Designing an antibody against an S4 domain protein

The target is an RNA-binding S4 domain-containing protein from Prochlorococcus. Its site combines helical surface with neighbouring loops, and mixes charged, polar and hydrophobic side chains.

Target sequence: MKLDQFLKFMGIVQTGGEAKMIINSGKISVNGMVEKRRGRKLIDGDQISFANETYIVPNSDPLGRKLARSEK

The starting antibody Fv, numbered sequentially along each chain: VH: QVQLQQPGAELVMPGASVKLSCKASGYSFTNSTMHWVKQRPGEGLEWIGEIMPLVDLTNDNQKFKGKATLTVDKSSSTAYMQLSSLTSEDSAVYYCARPGRRRGRPGGLQYWGQGTSVTVSS VL: DIQMTQSPSSLSASLGGKVTITCKASQDVDYEVAWYQHKPGKGPRLLIHYTSYLAPGIPSRFSGSGSGRDYSFSISNLEPVDIATYYCLQEDDTGTFGAGTKLELK

A model of the two together, with the target as the first chain:
Amino acid sequence: MKLDQFLKFMGIVQTGGEAKMIINSGKISVNGMVEKRRGRKLIDGDQISFANETYIVPNSDPLGRKLARSEK
Amino acid sequence: QVQLQQPGAELVMPGASVKLSCKASGYSFTNSTMHWVKQRPGEGLEWIGEIMPLVDLTNDNQKFKGKATLTVDKSSSTAYMQLSSLTSEDSAVYYCARPGRRRGRPGGLQYWGQGTSVTVSS
Amino acid sequence: DIQMTQSPSSLSASLGGKVTITCKASQDVDYEVAWYQHKPGKGPRLLIHYTSYLAPGIPSRFSGSGSGRDYSFSISNLEPVDIATYYCLQEDDTGTFGAGTKLELK
């Protein structure tokens, strides 16, 4: 799942525009390192940090398939 | 109950600037972005930009770069849009709008102000 | 710089009928298309968000569909209160409204 899709799925942002805005501004870290690419591919166990909160990408699950907007 | 309060009208001189306000109530102001939309008489809607109060970031339509500046005052839960170097092309109704916050999917712009009618005198 | 090409620019239809309005994006917008109703003297009203989801309080005679670049919006069982201008908005990047579709009843 891509970073911007994860942020939308978790409800951290409400649109792709919001995701782009916070990612491109350097407000998102992946595994302790700032990520500025909204298309960053995530794997299970990745740690996403925003606004003093940390989120863990889940192990393979139905949410990943349901969020798999890959049909786009 | 979410409410966005805008002044009804502004009459301004060409070449001047105006700062339009949008006072938010009924939610935690930093929990959502605020969008601004323009409508000239007899024309369609134009998206101007958005501001995220939590991190003080904007996402702007390039067409309005240098024309519109978005800011917020968190202490008063108020979003602002400053329009500079006013011309007759800026005479329009300006809306503020906030997305609906939904679990599991993006929301559209669910909440709208009543709009401020800006008239740039000739 | 995503463009939204909305068609048609105007429609005339009969009470109880159905109309369909389309928007084509200049690139894939990941289902982030919403549809709005706008009547003179009032603020816009959200009808559909995220391609196909009804906004709160919107009757099921409004519907939406699409994927990628191609999105459609329909109103069935047309009523006099549906006389308005309708707009799509993409939100995958900045925001872009379509040019609008003015609906009139015969």

Every structure and effect here is a prediction, with no binding measurements behind it. Antibody residues are marked heavy or light, and all others belong to the target. Each round builds on, and is compared with, the best design so far.

Round 1: what does light E32W + Y50K do?

Result: predicted affinity is lower. Light E32 pairs with K8 and hydrogen bonds to the G16 backbone. Tryptophan rests against K8 and Q14 but makes neither bond, and light D30 also loses its salt bridge to K8. Light position 50 has no stable contact either way, so the lost acid is the likelier cause.

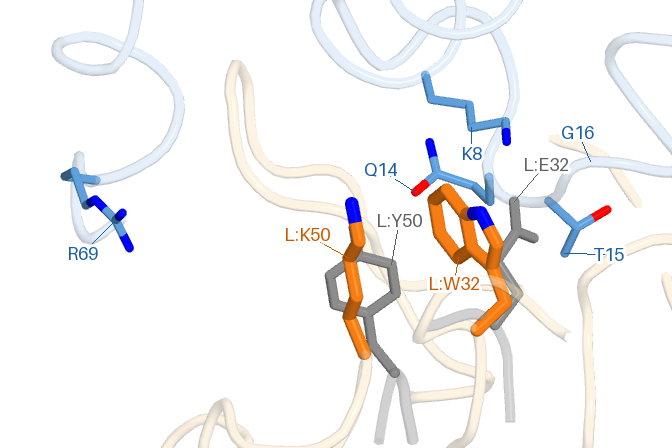
Light E32W + Y50K near target K8, Q14, T15 and G16, with old side chains gray, new ones orange and target residues blue. Here and below, any dashes link polar atoms that lie close in one sampled model; the text counts only contacts that most of the models share.

Round 2: how about heavy R101W + light D92W?

Result: the modelled interaction is essentially unchanged. Heavy position 101 loses touch with Q14. Light W92 trades a salt bridge to R38 for packing, while its backbone still bonds to G17 and R38, suggesting that the acid is dispensable.

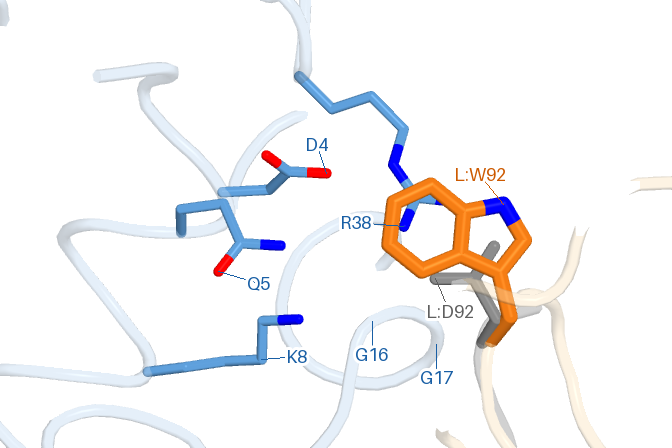
Light D92W near target G16, G17 and R38.

Round 3: what happens with heavy T33R + R102S?

Result: the variant scores below the best design so far. In CDR-H1, arginine replaces threonine's hydrogen bond to E18 with a salt bridge, while heavy position 102 loses its backbone bond to Q14. The new charge pair looks attractive, but a long side chain may fit poorly here.

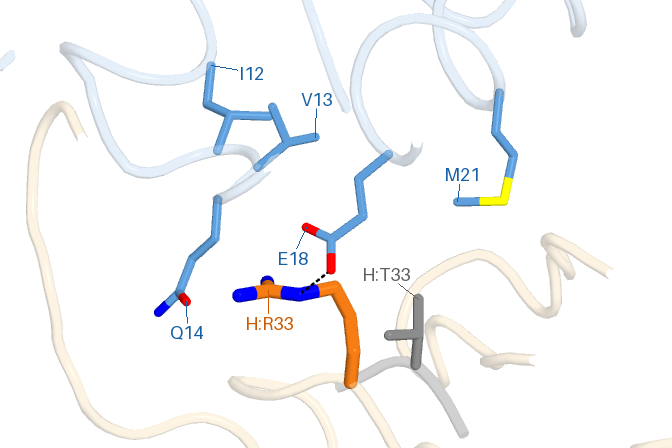
Heavy T33R near target Q14, E18 and M21.

Round 4: and heavy G107L + light Y31V + E32D?

Result: the modelled interaction gets weaker. The shorter light D32 keeps the G16 bond but loses K8 and T15 in this model. Heavy position 107 only grazes the target and light position 31 makes no lasting contact, though either could alter its loop's shape.

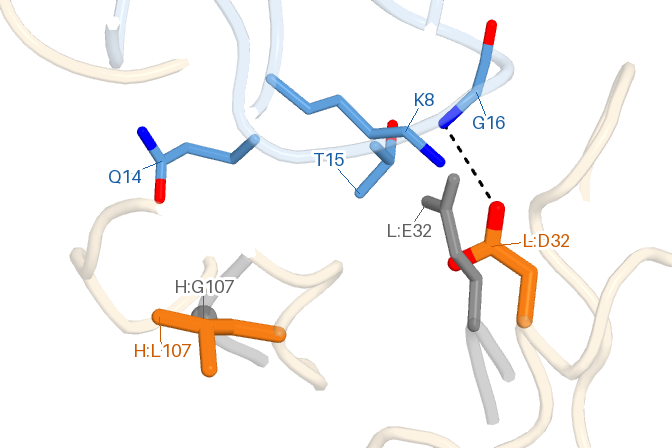
Light E32D + heavy G107L near target K8, Q14, T15 and G16.

Round 5: what comes of heavy N59L + light D93K?

Result: predicted affinity holds about level. Heavy L59 settles against G17, while light K93 gives up a salt bridge to K20 and sits near the similarly positive R38. New packing may offset the less favorable charges.

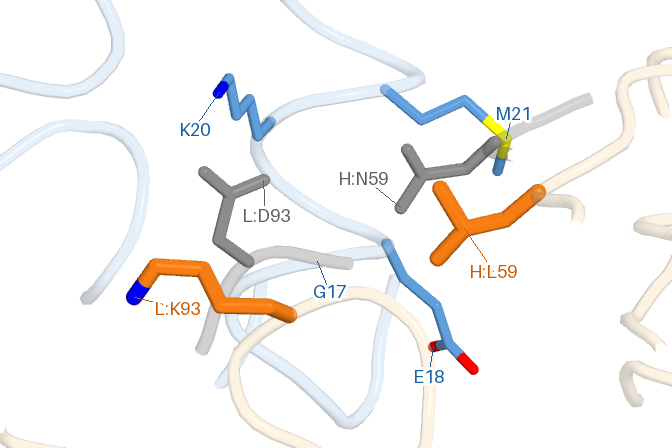
Heavy N59L + light D93K near target G17, K20 and M21.

Round 6: how does heavy E50R + N59L + light Y31K fare?

Result: it scores far below the best design so far, with no reliable placement on the target. Heavy E50 lies against M21 and near E18, so reversing its charge looks sensible on paper. Heavy N59L was tolerated in round 5, which casts suspicion on the two new positive residues.

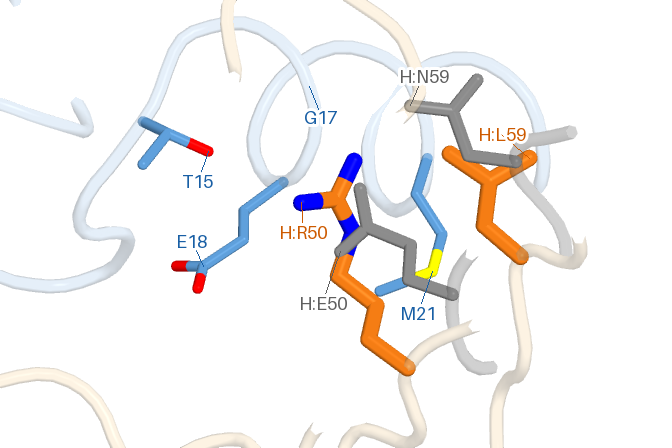
Heavy E50R + N59L near target G17, E18 and M21.

Round 7: what about heavy T33R + V55I + G104S?

Result: predicted affinity is far lower, and the binding geometry is uncertain. Beforehand, heavy T33 bonds to E18, heavy V55 contacts F50 and heavy G104 brushes F9. All three grow, and arginine at heavy position 33 again accompanies a decline.

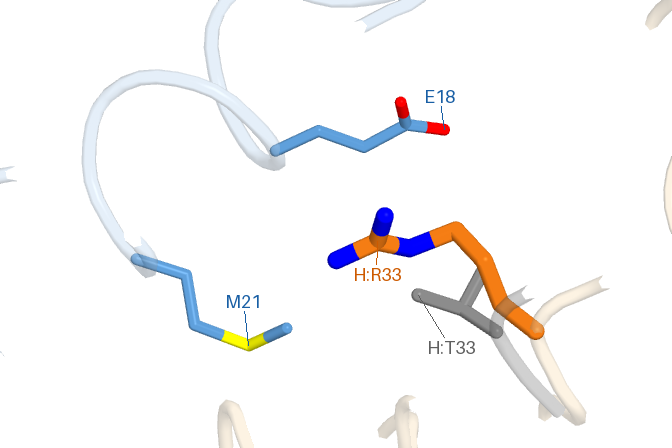
Heavy T33R near target E18 and M21.

Round 8: what follows from heavy R105F + P106R?

Result: the modelled interaction gets stronger, and both replacements are kept. In CDR-H3, heavy position 106 gives up its packing on Q14, but the backbones of heavy F105 and G100 now bond to Q14 in place of heavy R102. Heavy N59 also bonds to K20. Removing proline may let the loop settle more favorably.

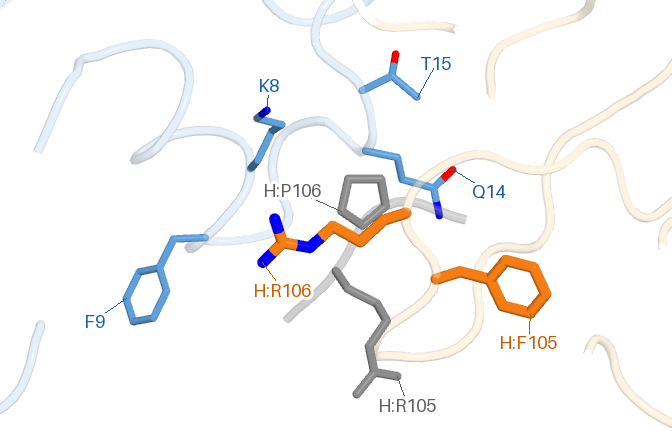
Heavy R105F + P106R near target K8, F9, Q14 and T15.

Round 9: what is the effect of heavy T33Y + light D92N?

Result: the modelled interaction is much weaker, and no dependable complex emerges. The replacements remove the hydroxyl that bonds to E18 and the charge that pairs with R38. Since light position 92 tolerated tryptophan, crowding by the tyrosine seems more likely.

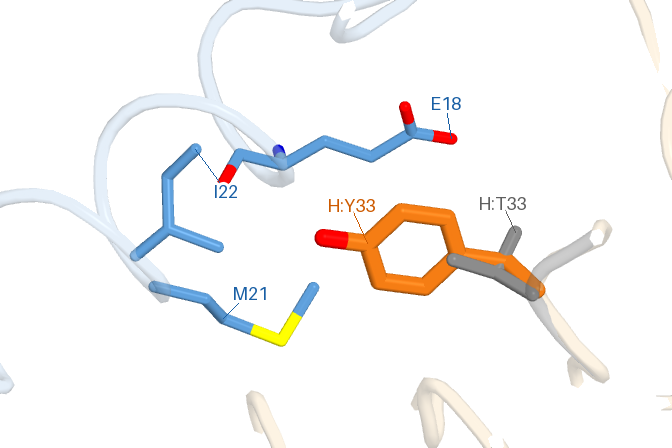
Heavy T33Y, laid onto the earlier design's pose, near target E18, M21 and I22.

Round 10: where does heavy T33A + L57I + F105S lead?

Result: it scores about level with the best design so far. The antibody shifts, and heavy H35 takes over the E18 hydrogen bond that alanine cannot make. Heavy I57 keeps the packing on M21, I22 and S25 and adds K27, while heavy S105 bonds to the K8 and V13 backbones. A smaller residue at heavy position 33 appears tolerable.

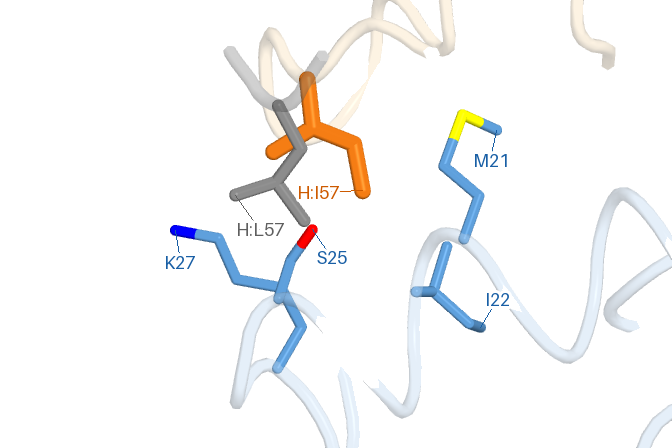
Heavy L57I near target M21, I22, S25 and K27.

Round 11: what does heavy R102A + light D92S bring?

Result: predicted affinity is higher, and the pair is carried forward. Heavy position 102 has no stable contact before or after. Light S92 keeps its backbone bond to R38 but loses the salt bridge and the G17 bond. These contacts do not explain the gain.

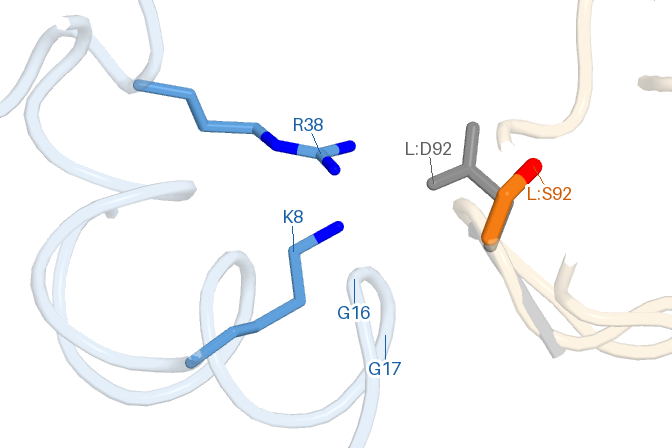
Light D92S near target G16, G17 and R38.

Round 12: how about heavy T58I + N59P?

Result: the modelled interaction weakens. Heavy N59 bonds to K20 and leans on M21, whereas proline does neither, and heavy position 58 loses its faint M21 contact. Given that leucine was tolerated at heavy position 59, proline may also be straining the backbone.

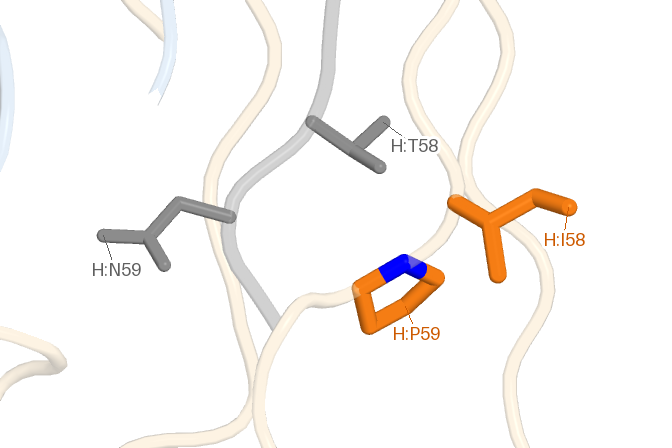
Heavy N59P + T58I, with the old binder laid onto the new pose.

Round 13: and heavy T33H + T58L?

Result: predicted affinity is much lower. Histidine hydrogen bonds to E18, and heavy L58 only skims M21, as threonine did. However, heavy M52 loses E18, heavy N59 loses its K20 bond, and light D93 loses a salt bridge to R38. The bulkier ring may be disturbing the wider fit.

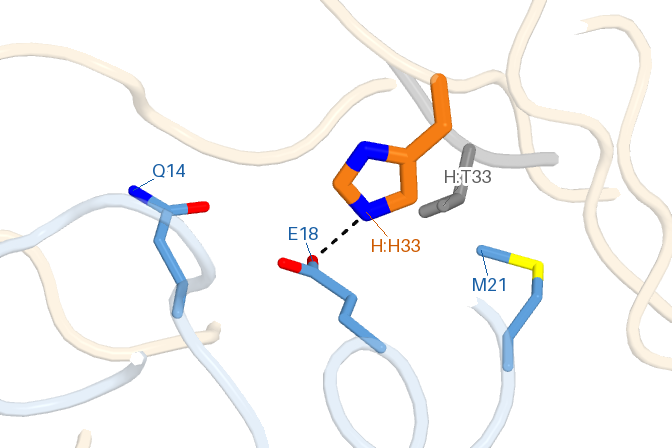
Heavy T33H near target Q14, E18 and M21.

Round 14: what happens with heavy P53V + P99N + light E32D?

Result: the variant scores above the best design so far and takes its place. Heavy P99 only grazes Q14, but asparagine's amide hydrogen bonds to it. The heavy G107 backbone joins in as heavy R101 lets go. Unlike in round 4, light D32 retains K8, T15 and G16, while heavy position 53 stays out of contact. The reworked bonding around Q14 is a plausible, though not isolated, cause.

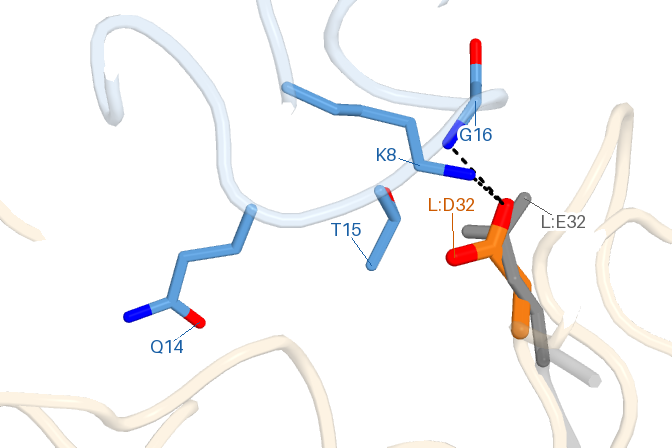
Light E32D near target K8, Q14, T15 and G16.

Round 15: what comes of heavy T33K + N99S + light E91Y?

Result: the modelled interaction is far weaker, with no trustworthy placement. The replacements alter three contact points at once: heavy T33 at E18, heavy N99 at Q14, and light E91 at T15 and G17. Any of them could be responsible.

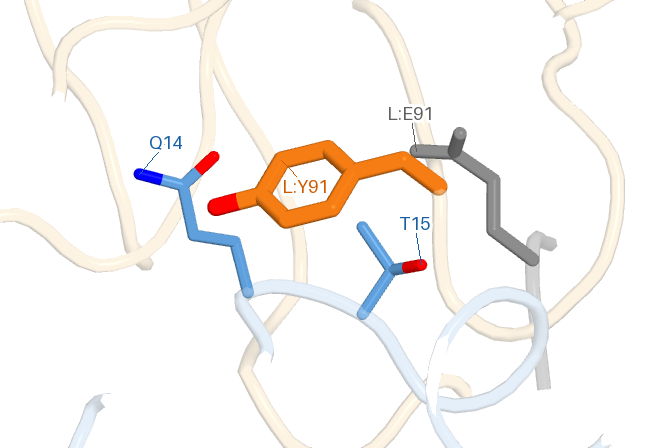
Light E91Y near target Q14 and T15.

The best design overall comes from round 14 and carries heavy P53V + P99N + R102A + R105F + P106R and light E32D + D92S. Its interface is confidently modelled, and its predicted affinity is far higher than at the start.

Final sequence: VH: QVQLQQPGAELVMPGASVKLSCKASGYSFTNSTMHWVKQRPGEGLEWIGEIMVLVDLTNDNQKFKGKATLTVDKSSSTAYMQLSSLTSEDSAVYYCARNGRARGFRGGLQYWGQGTSVTVSS VL: DIQMTQSPSSLSASLGGKVTITCKASQDVDYDVAWYQHKPGKGPRLLIHYTSYLAPGIPSRFSGSGSGRDYSFSISNLEPVDIATYYCLQESDTGTFGAGTKLELK

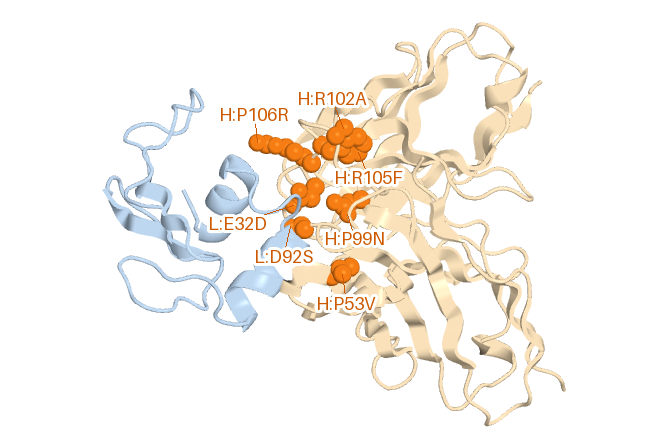
The final complex, with the target pale blue, the binder pale orange and side chains that differ from the start as orange spheres.

So what does this target want? The predictions favor acids at light positions 30 and 32 facing K8, and a polar heavy N99 bonding to Q14 alongside the backbones of heavy G100 and G107. Hydrophobic heavy M52, V55 and L57 cover the stretch from M21 to K27. Light E91 and S92 hold G17 through their backbones, so light position 92 needs no charge. Heavy N59 and light D93 meet K20, although both seem more negotiable.

Opposite E18, the predictions favor a small residue such as heavy T33. Every variant with a larger one there scores lower, even when it bonds to E18, though each carries other replacements too. With the same caveat, the models argue against tryptophan at light position 32, proline at heavy position 59 and arginine at heavy position 50.